Biochemist: The target is an M67 family peptidase from Candidatus Marinimicrobia: MLTLNNDTSKSMQEHALATFPEECCGFLFGSFEDDKVSVEDVNIVENNHPDQKARRFLISPEDYMKAEKYADENGLTLVGVYHSHPNHPAMPSETDRLAAMPGFTYIIHSIMDGEPADVTAWELEEDRSKFRAVEIVNNEE

The starting binder is a nanobody: QVQLQESGGGLVQAGGSLRLSCAASGNEAYYPLMGWYRQAPGKEREFVAAIRLYGVTYYADSVKGRFTISRDNAKNTVYLQMNSLKPEDTAVYYCASFIMMYWGQGTQVTVSS

Backbone model:
């Protein structure tokens, strides 16, 4: 189960809309509790994919390092990544699976014709063969 | 780029212990998520354990409770403490940076019955 609040949900949606028709990406920060992920903060990251930003995103090694340091400085944990699917369903691709990091949760924002559509969350199975769906719960603070 | 150097492999009897080390050098941007894969003869390479820069750990179910991953950031070194070893743990163990999937040369671990 993944918990979002309204501020983080809005930030991701605004970012995905602003970059349409290109994929956006960013980091999720928060905590783990038992089998639950709590997202408390998000940071925007520039999509560094060299040529196919409409269908791909790439986060640089330096951005991962910065995100780890940010999380530590703020008493948070880097818990995952979000990205957008312009004009495609909020379903992880084979490219998403191959790029997935151990222990990360992935949020996908679908934007269809410039309008927000589905939002989904995914975690890679232990054997890395596929993603499993994670329930998103929006909590009011 | 990053260079990864494993050490600590060897031959051990079932129930025994080994400690693997992986020293990393080069671009530190690749250090935030490091760990271990292993490959047994005739099998695909499989995930063993990973550790984040600030200590969050992940384990394959087959090694939970027996293996402990740790790191010393001052030395840029990641360790895998392997306890209660079984013949099924026999494999080449590869240190990895999970950022862009860099690999070391591997170190052989052999667990005899």
């Amino acid at each position: 189960m993944l918990t979002l609040n309204n501020d983080t949900s809005k930030s991701m949606q605004e970012h995905a809309l602003a970059t349409f028709p290109e994929e956006c990406c960013g980091f999720l920060f928060g905590s783990f509790e038992d089998d639950k992920v709590s997202v408390e903060d998000v940071n925007i990251v520039e999509n560094n994919h060299p040529d196919q930003k409409a269908r791909r995103f790439l986060i640089s090694p330096e951005d991962y390092m910065k995100a780890e340091k940010y999380a530590d400085e703020n008493g948070l944990t880097l818990v995952g990544v979000y990205h957008s699917h312009p004009n495609h369903p909020a379903m992880p691709s084979e490219t998403d699976r191959l790029a997935a990091m151990p222990g990360f949760t992935y949020i996908i924002h679908s934007i269809m014709d410039g309008e927000p559509a589905d939002v989904t969350a995914w975690e890679l199975e232990e054997d890395r063969s596929k993603f499993r769906a994670v329930e998103i719960v929006n909590n009011e603070e | 780029q990053v260079q990864l150097q494993e050490s600590g492999g060897g031959l051990v009897q079932a129930g025994g212990s080994l400690r693997l080390s992986c020293a990393a050098s080069g671009n530190e941007a690749y250090y935030p998520l490091m760990g271990w894969y292993r490959q047994a003869p005739g099998k695909e390479r499989e995930f063993v354990a990973a550790i984040r820069l600030y200590g969050v750990t992940y384990y394959a179910d087959s090694v939970k409770g027996r293996f402990t991953i740790s790191r010393d950031n001052a030395k840029n070194t990641v360790y895998l403490q392997m306890n209660s070893l079984k013949p099924e743990d026999t494999a080449v163990y590869y240190c990895a940076s999970f950022i862009m999937m860099y690999w070391g040369q591997g170190t052989q671990v052999t667990v005899s019955s």

Where do they meet?

Structural biologist: The site combines a target helix, from P61 to D72, with a largely nonpolar loop, M101 to F104, plus T77, L78, E126 and R128. The binder's CDR1, CDR2 and CDR3 each touch both helix and loop. All structures and binding effects here are predicted by computation, not measured at the bench. Numbering runs sequentially along each chain, without an antibody scheme.

Biochemist: What does Y54F/Y58N/M101E do to the binder?

Structural biologist: It ranks better and becomes the baseline. In CDR3, binder M101 has no stable partner, whereas glutamate forms a salt bridge with target R128. In CDR2, F54 lies against target E68 and D72 as the tyrosine does, while N58 trades packing on target G103 for a light touch there and on P102. Binder A50 and M100 pick up target P102 and P61, respectively. The new charge pair plausibly helps, but no mutation is isolated.

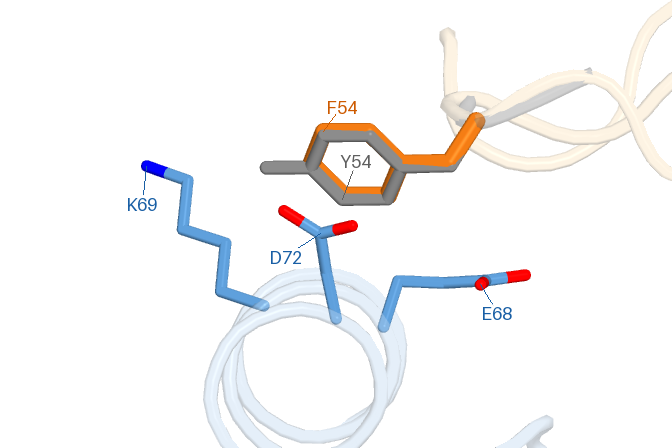
Y54F is shown with target E68, K69 and D72, the old side chain in gray, the new in orange and target residues in blue. The close-ups each come from a single predicted structure, whose polar contacts are dashed; some don't hold up in repeat predictions, and the text doesn't count them.

Biochemist: And M100E, in CDR3?

Structural biologist: This mutant ranks better too, and is carried forward. Methionine rests on target P61, while glutamate only grazes it. The gain belongs to this one mutation, though the contacts don't explain it.

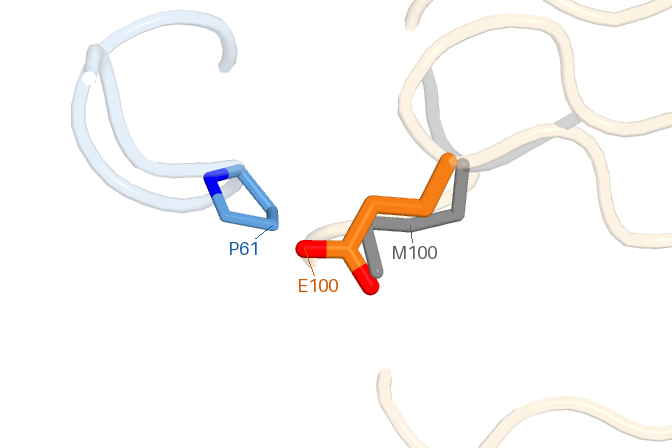
M100E is shown beside target P61.

Biochemist: What about P32V/L33I in CDR1?

Structural biologist: The pair ranks better and joins the baseline. Binder P32 touches only target M65, but valine also reaches Y64 and E68. Isoleucine keeps leucine's contacts with target M101 and P102 and adds F104. These beta-branched side chains may fit more closely between helix and loop, even though binder L53 loses target M65.

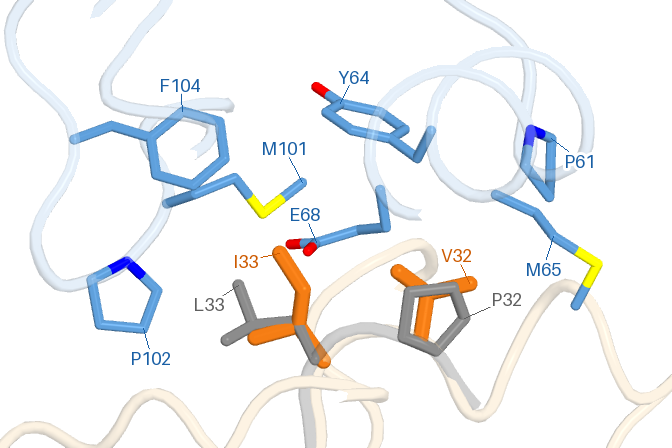
P32V and L33I appear with target Y64, M65, E68, M101, P102 and F104.

Biochemist: How does I33V/R52P/F98D fare, with a mutation in each CDR?

Structural biologist: It ranks far worse, and no reliable binding pose emerges. In the baseline, binder R52 forms a salt bridge with target E68, hydrogen-bonds to the L78 backbone and leans on F104. Proline can supply neither polar interaction. Aspartate also replaces the ring covering target P102 with a charge, and valine shortens binder position 33, so there are several suspects.

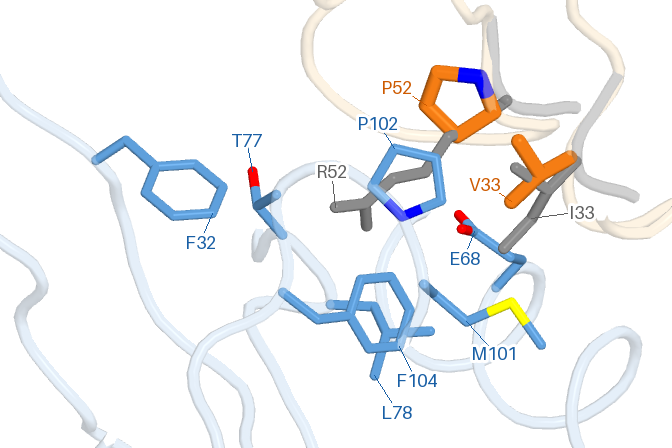
R52P and I33V are laid onto the baseline pose near target E68, L78, M101, P102 and F104.

Biochemist: And V32Y/Y59N?

Structural biologist: That ranks far worse. Binder Y32 keeps target Y64 and E68 but loses M65, while position 59 in CDR2 just brushes target E126 either way. Tyrosine may be too bulky against the helix, though Y59N could contribute.

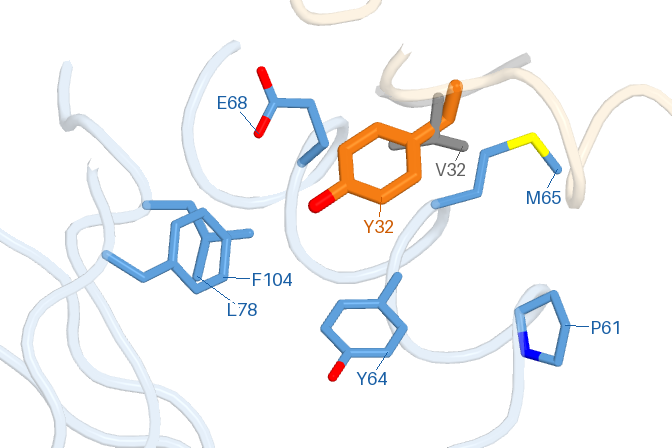
V32Y is shown among target P61, Y64, M65, E68, L78 and F104.

Biochemist: What happens with E28I/F98L?

Structural biologist: The ranking is essentially unchanged, so the baseline stays. Isoleucine in CDR1 meets target M65 as glutamate does, and leucine takes over phenylalanine's contact with target P102. Binder I33 shifts from target P102 to Y64. An aromatic ring seems dispensable at binder position 98, at least in this pairing.

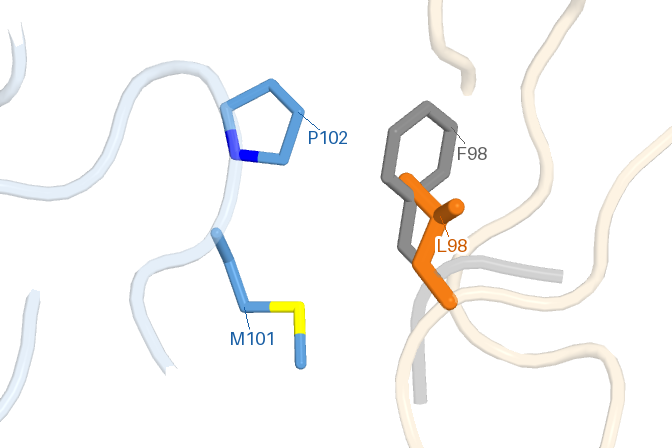
F98L appears beside target M101 and P102.

Biochemist: Suppose the pair is E28I/Y30D.

Structural biologist: It ranks about the same and isn't kept. Binder I28 again touches target M65, while aspartate gives up most of Y30's packing on target P61. Other contacts may balance out: binder A29 gains target M65, binder V32 loses target E68, and target P102 passes from binder I33 to N58.

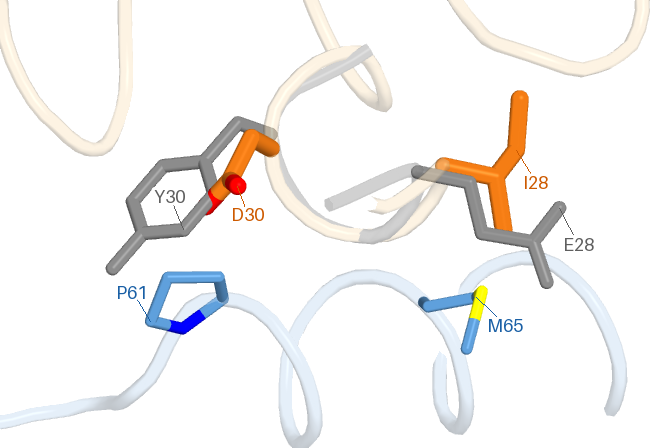
E28I and Y30D are shown with target P61 and M65.

Biochemist: What does I99P do in CDR3?

Structural biologist: It ranks level with the baseline, which stands. Isoleucine spans target P61, Y64 and M101, and proline holds the first two. Binder F98 picks up target M101, and framework F47 gains a backbone hydrogen bond with target E126, perhaps compensating for that loss and several in CDR1.

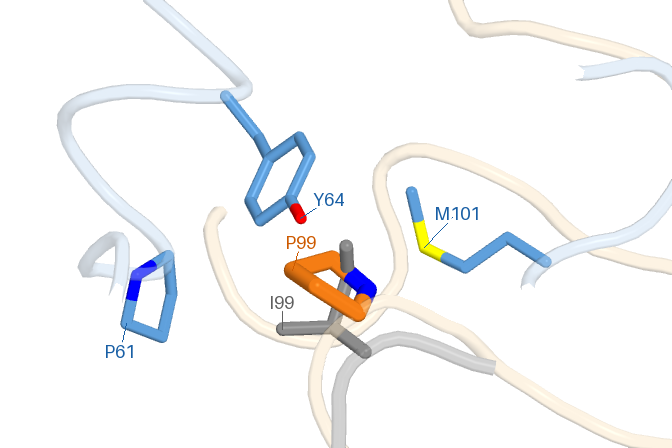
I99P is shown against target P61, Y64 and M101.

Biochemist: And I33M/R52F/Y59H?

Structural biologist: This mutant ranks far worse and can't be placed on the target with confidence. Phenylalanine offers bulk, but lacks arginine's charge for target E68 and its hydrogen-bond donors for L78. That is a likely cause, although the mutant also replaces binder I33, which sits on the target loop, and the peripheral Y59.

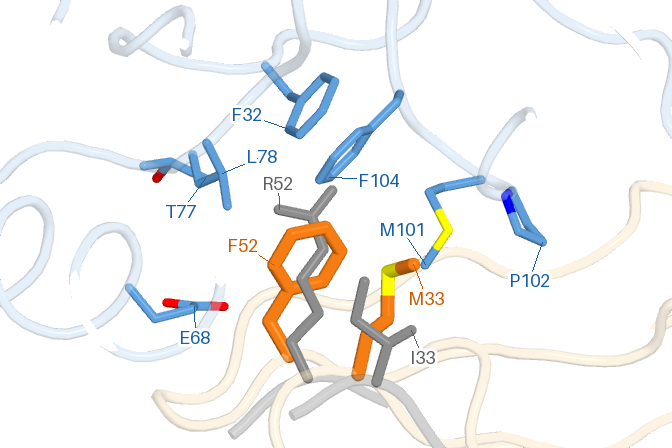
R52F and I33M are overlaid on the baseline pose with target E68, L78, M101, P102 and F104.

Biochemist: How about I99L alone?

Structural biologist: There is no real change in rank, so isoleucine stays. Leucine reaches the same target residues, P61, Y64 and M101, suggesting that this hydrophobic patch cares little where the side chain branches.

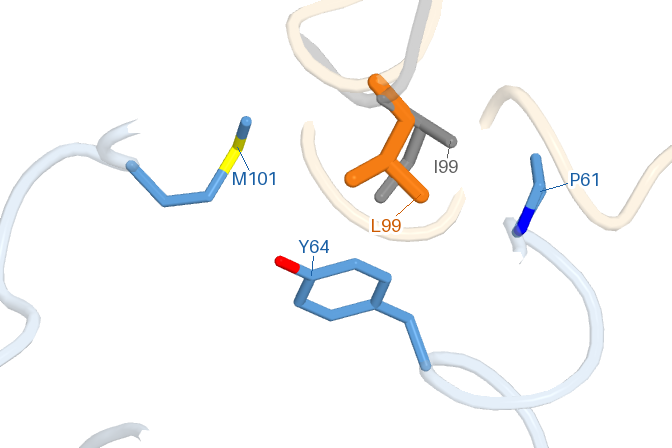
I99L appears with target P61, Y64 and M101.

Biochemist: And E28Q/I99A?

Structural biologist: That one ranks worse. Alanine retains target P61 but not Y64 or M101, and glutamine only skims target M65, where glutamate packs. Binder I33 also loses target P102 and F104. Since leucine and proline are tolerated at binder position 99, alanine may simply offer too little nonpolar surface, but E28Q may share the blame.

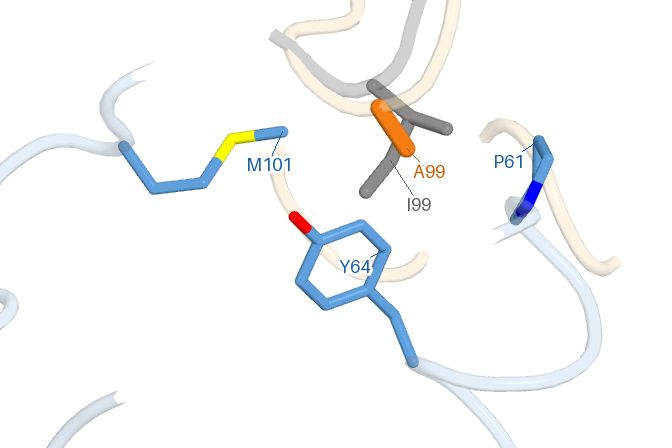
I99A is shown facing target P61, Y64 and M101.

Biochemist: What comes of Y30D/Y31L in CDR1?

Structural biologist: It ranks better and is the new baseline. Aspartate keeps little of tyrosine's contact with target P61, and binder position 31 has no consistent partner before or after. Binder A29 gains target M65 and binder E100 settles on target P61, while binder V32 and I33 lose target E68 and P102, respectively. These exchanges don't clearly explain the gain. Y30D brings no improvement alongside E28I, which hints at Y31L or the combination, perhaps through loop shape.

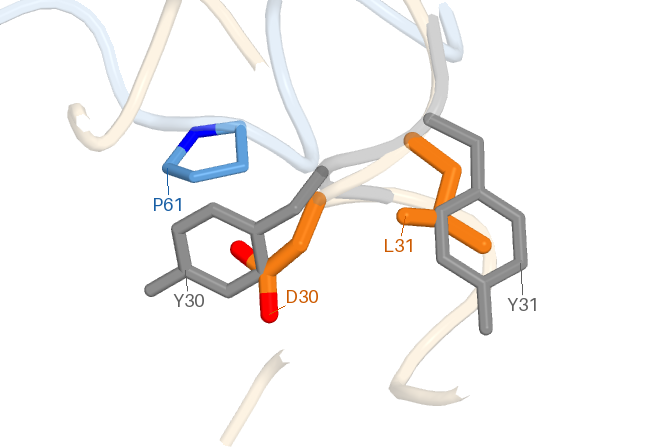
Y30D and Y31L are shown with target P61.

Biochemist: What about F98L/I99F/E100G, all in CDR3?

Structural biologist: It ranks far worse. Binder position 98 moves from target P102 to P61, position 99 leaves target P61 and Y64 to lie on M101 and P102, and glycine loses glutamate's contact with target P61. Binder I33, F47 and A50 all shed contacts with the target loop, although binder E28 gains a salt bridge to target K69. F98L is tolerated with E28I, so I suspect the larger F99 or the flexible G100 of disturbing the fit.

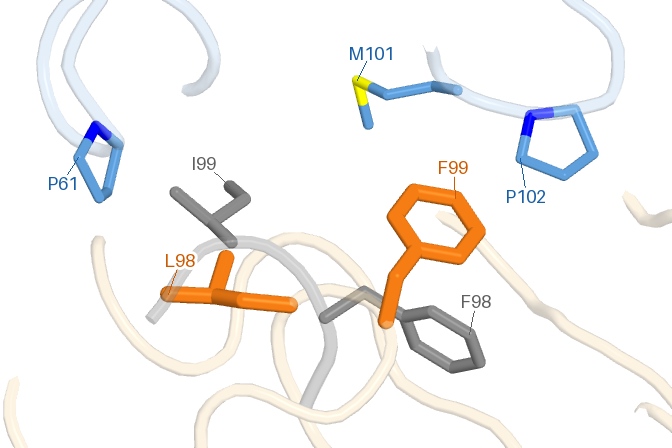
I99F and F98L appear with target P61, M101 and P102, with the baseline binder laid onto the mutant's pose.

Biochemist: And N58P/F98D?

Structural biologist: The mutant ranks far worse, with no dependable pose. Binder N58 and F98 both rest on target P102 in the baseline. Burying aspartate against that nonpolar ring would be costly, and proline could distort the CDR2 backbone. Either might account for the result.

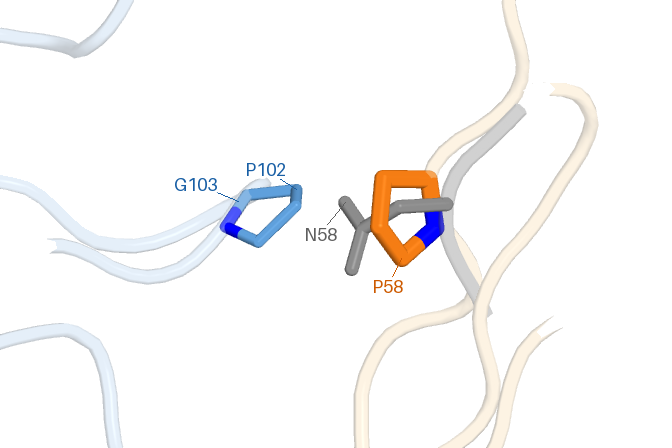
N58P is shown near target P102 and G103.

Biochemist: How does R52Y/F54L in CDR2 compare?

Structural biologist: It also ranks far worse, and its placement is uncertain. Tyrosine can donate a hydrogen bond but can't reproduce arginine's salt bridge with target E68. Leucine removes the flat ring that lies along target E68, K69 and D72 in the baseline, so both losses may matter.

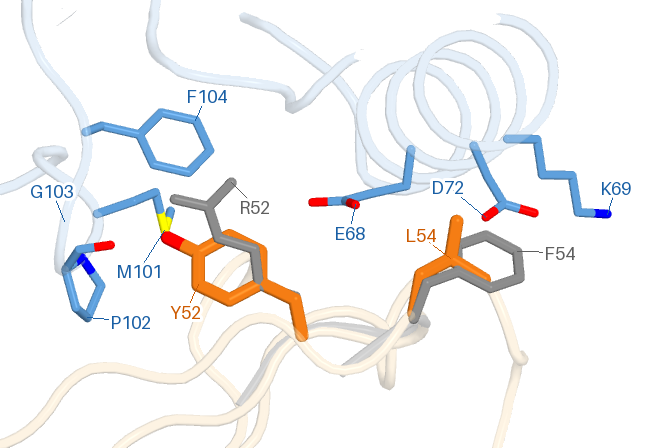
R52Y and F54L are laid onto the baseline pose beside target E68, K69, D72 and M101 through F104.

Biochemist: What does I33F/I99M give?

Structural biologist: A mutant that ranks worse. Phenylalanine keeps isoleucine's contacts with target M101 and F104 and adds Y64 and E68, while methionine preserves those with target P61, Y64 and M101. The contacts alone don't account for the drop. The ring may crowd the interface, or the flexible methionine may cost more to hold still.

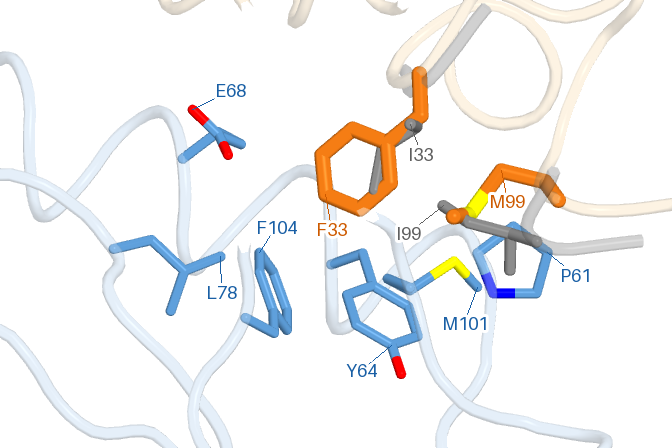
I33F and I99M appear among target P61, Y64, E68, L78, M101 and F104.

Biochemist: And I33S/R52H?

Structural biologist: It ranks far worse, without a trustworthy pose. Serine is small and polar, probably a poor substitute for isoleucine against target M101 and F104. Histidine is shorter than arginine and mostly neutral, so it is unlikely to link target E68 and the L78 backbone in the same way.

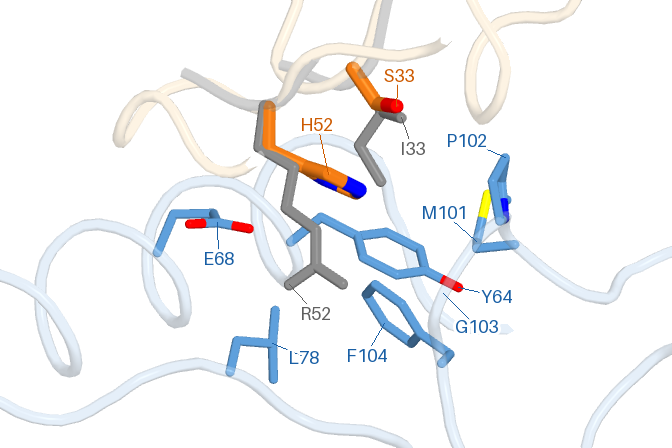
R52H and I33S are overlaid on the baseline pose with target Y64, E68, L78 and M101 through F104.

Biochemist: Which design comes out best overall?

Structural biologist: The one carrying Y30D/Y31L/P32V/L33I/Y54F/Y58N/M100E/M101E. It ranks far better than the start, and its interface is confidently predicted. Its sequence is: QVQLQESGGGLVQAGGSLRLSCAASGNEADLVIMGWYRQAPGKEREFVAAIRLFGVTNYADSVKGRFTISRDNAKNTVYLQMNSLKPEDTAVYYCASFIEEYWGQGTQVTVSS

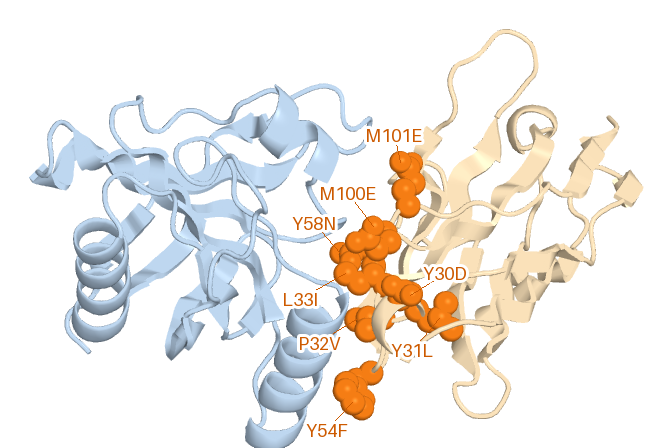
The whole final complex is shown with the target in pale blue, the binder in pale orange and side chains that differ from the start as orange spheres.

Biochemist: So what does this target want from a binder?

Structural biologist: The predictions favor a polar anchor surrounded by well-sized hydrophobic groups. The apparent anchor is binder R52, engaging target E68 and the L78 backbone. Every mutant replacing it ranks far worse, though each carries other mutations too.

Against the target helix, they favor binder A29 and a compact V32 on target M65, with binder F54 along target E68, K69 and D72. Binder position 99 accepts isoleucine, leucine or proline against target P61 and Y64. On the loop, binder I33 suits target M101 and F104, while binder F47, A50, N58 and a hydrophobic residue at 98 surround target P102.

Acidic residues are accommodated at binder positions 30, 100 and 101, but only M100E improves the ranking in isolation. The E101 salt bridge is not among the final design's steady contacts, where binder Y37 meets target R128.

The predictions argue against replacing binder R52, putting large aromatics at 32, 33 or 99, shrinking 99 to alanine, or placing aspartate at 98, all inferences from combined mutations. They favor keeping the arginine and filling the space around it with nonpolar side chains that fit without crowding.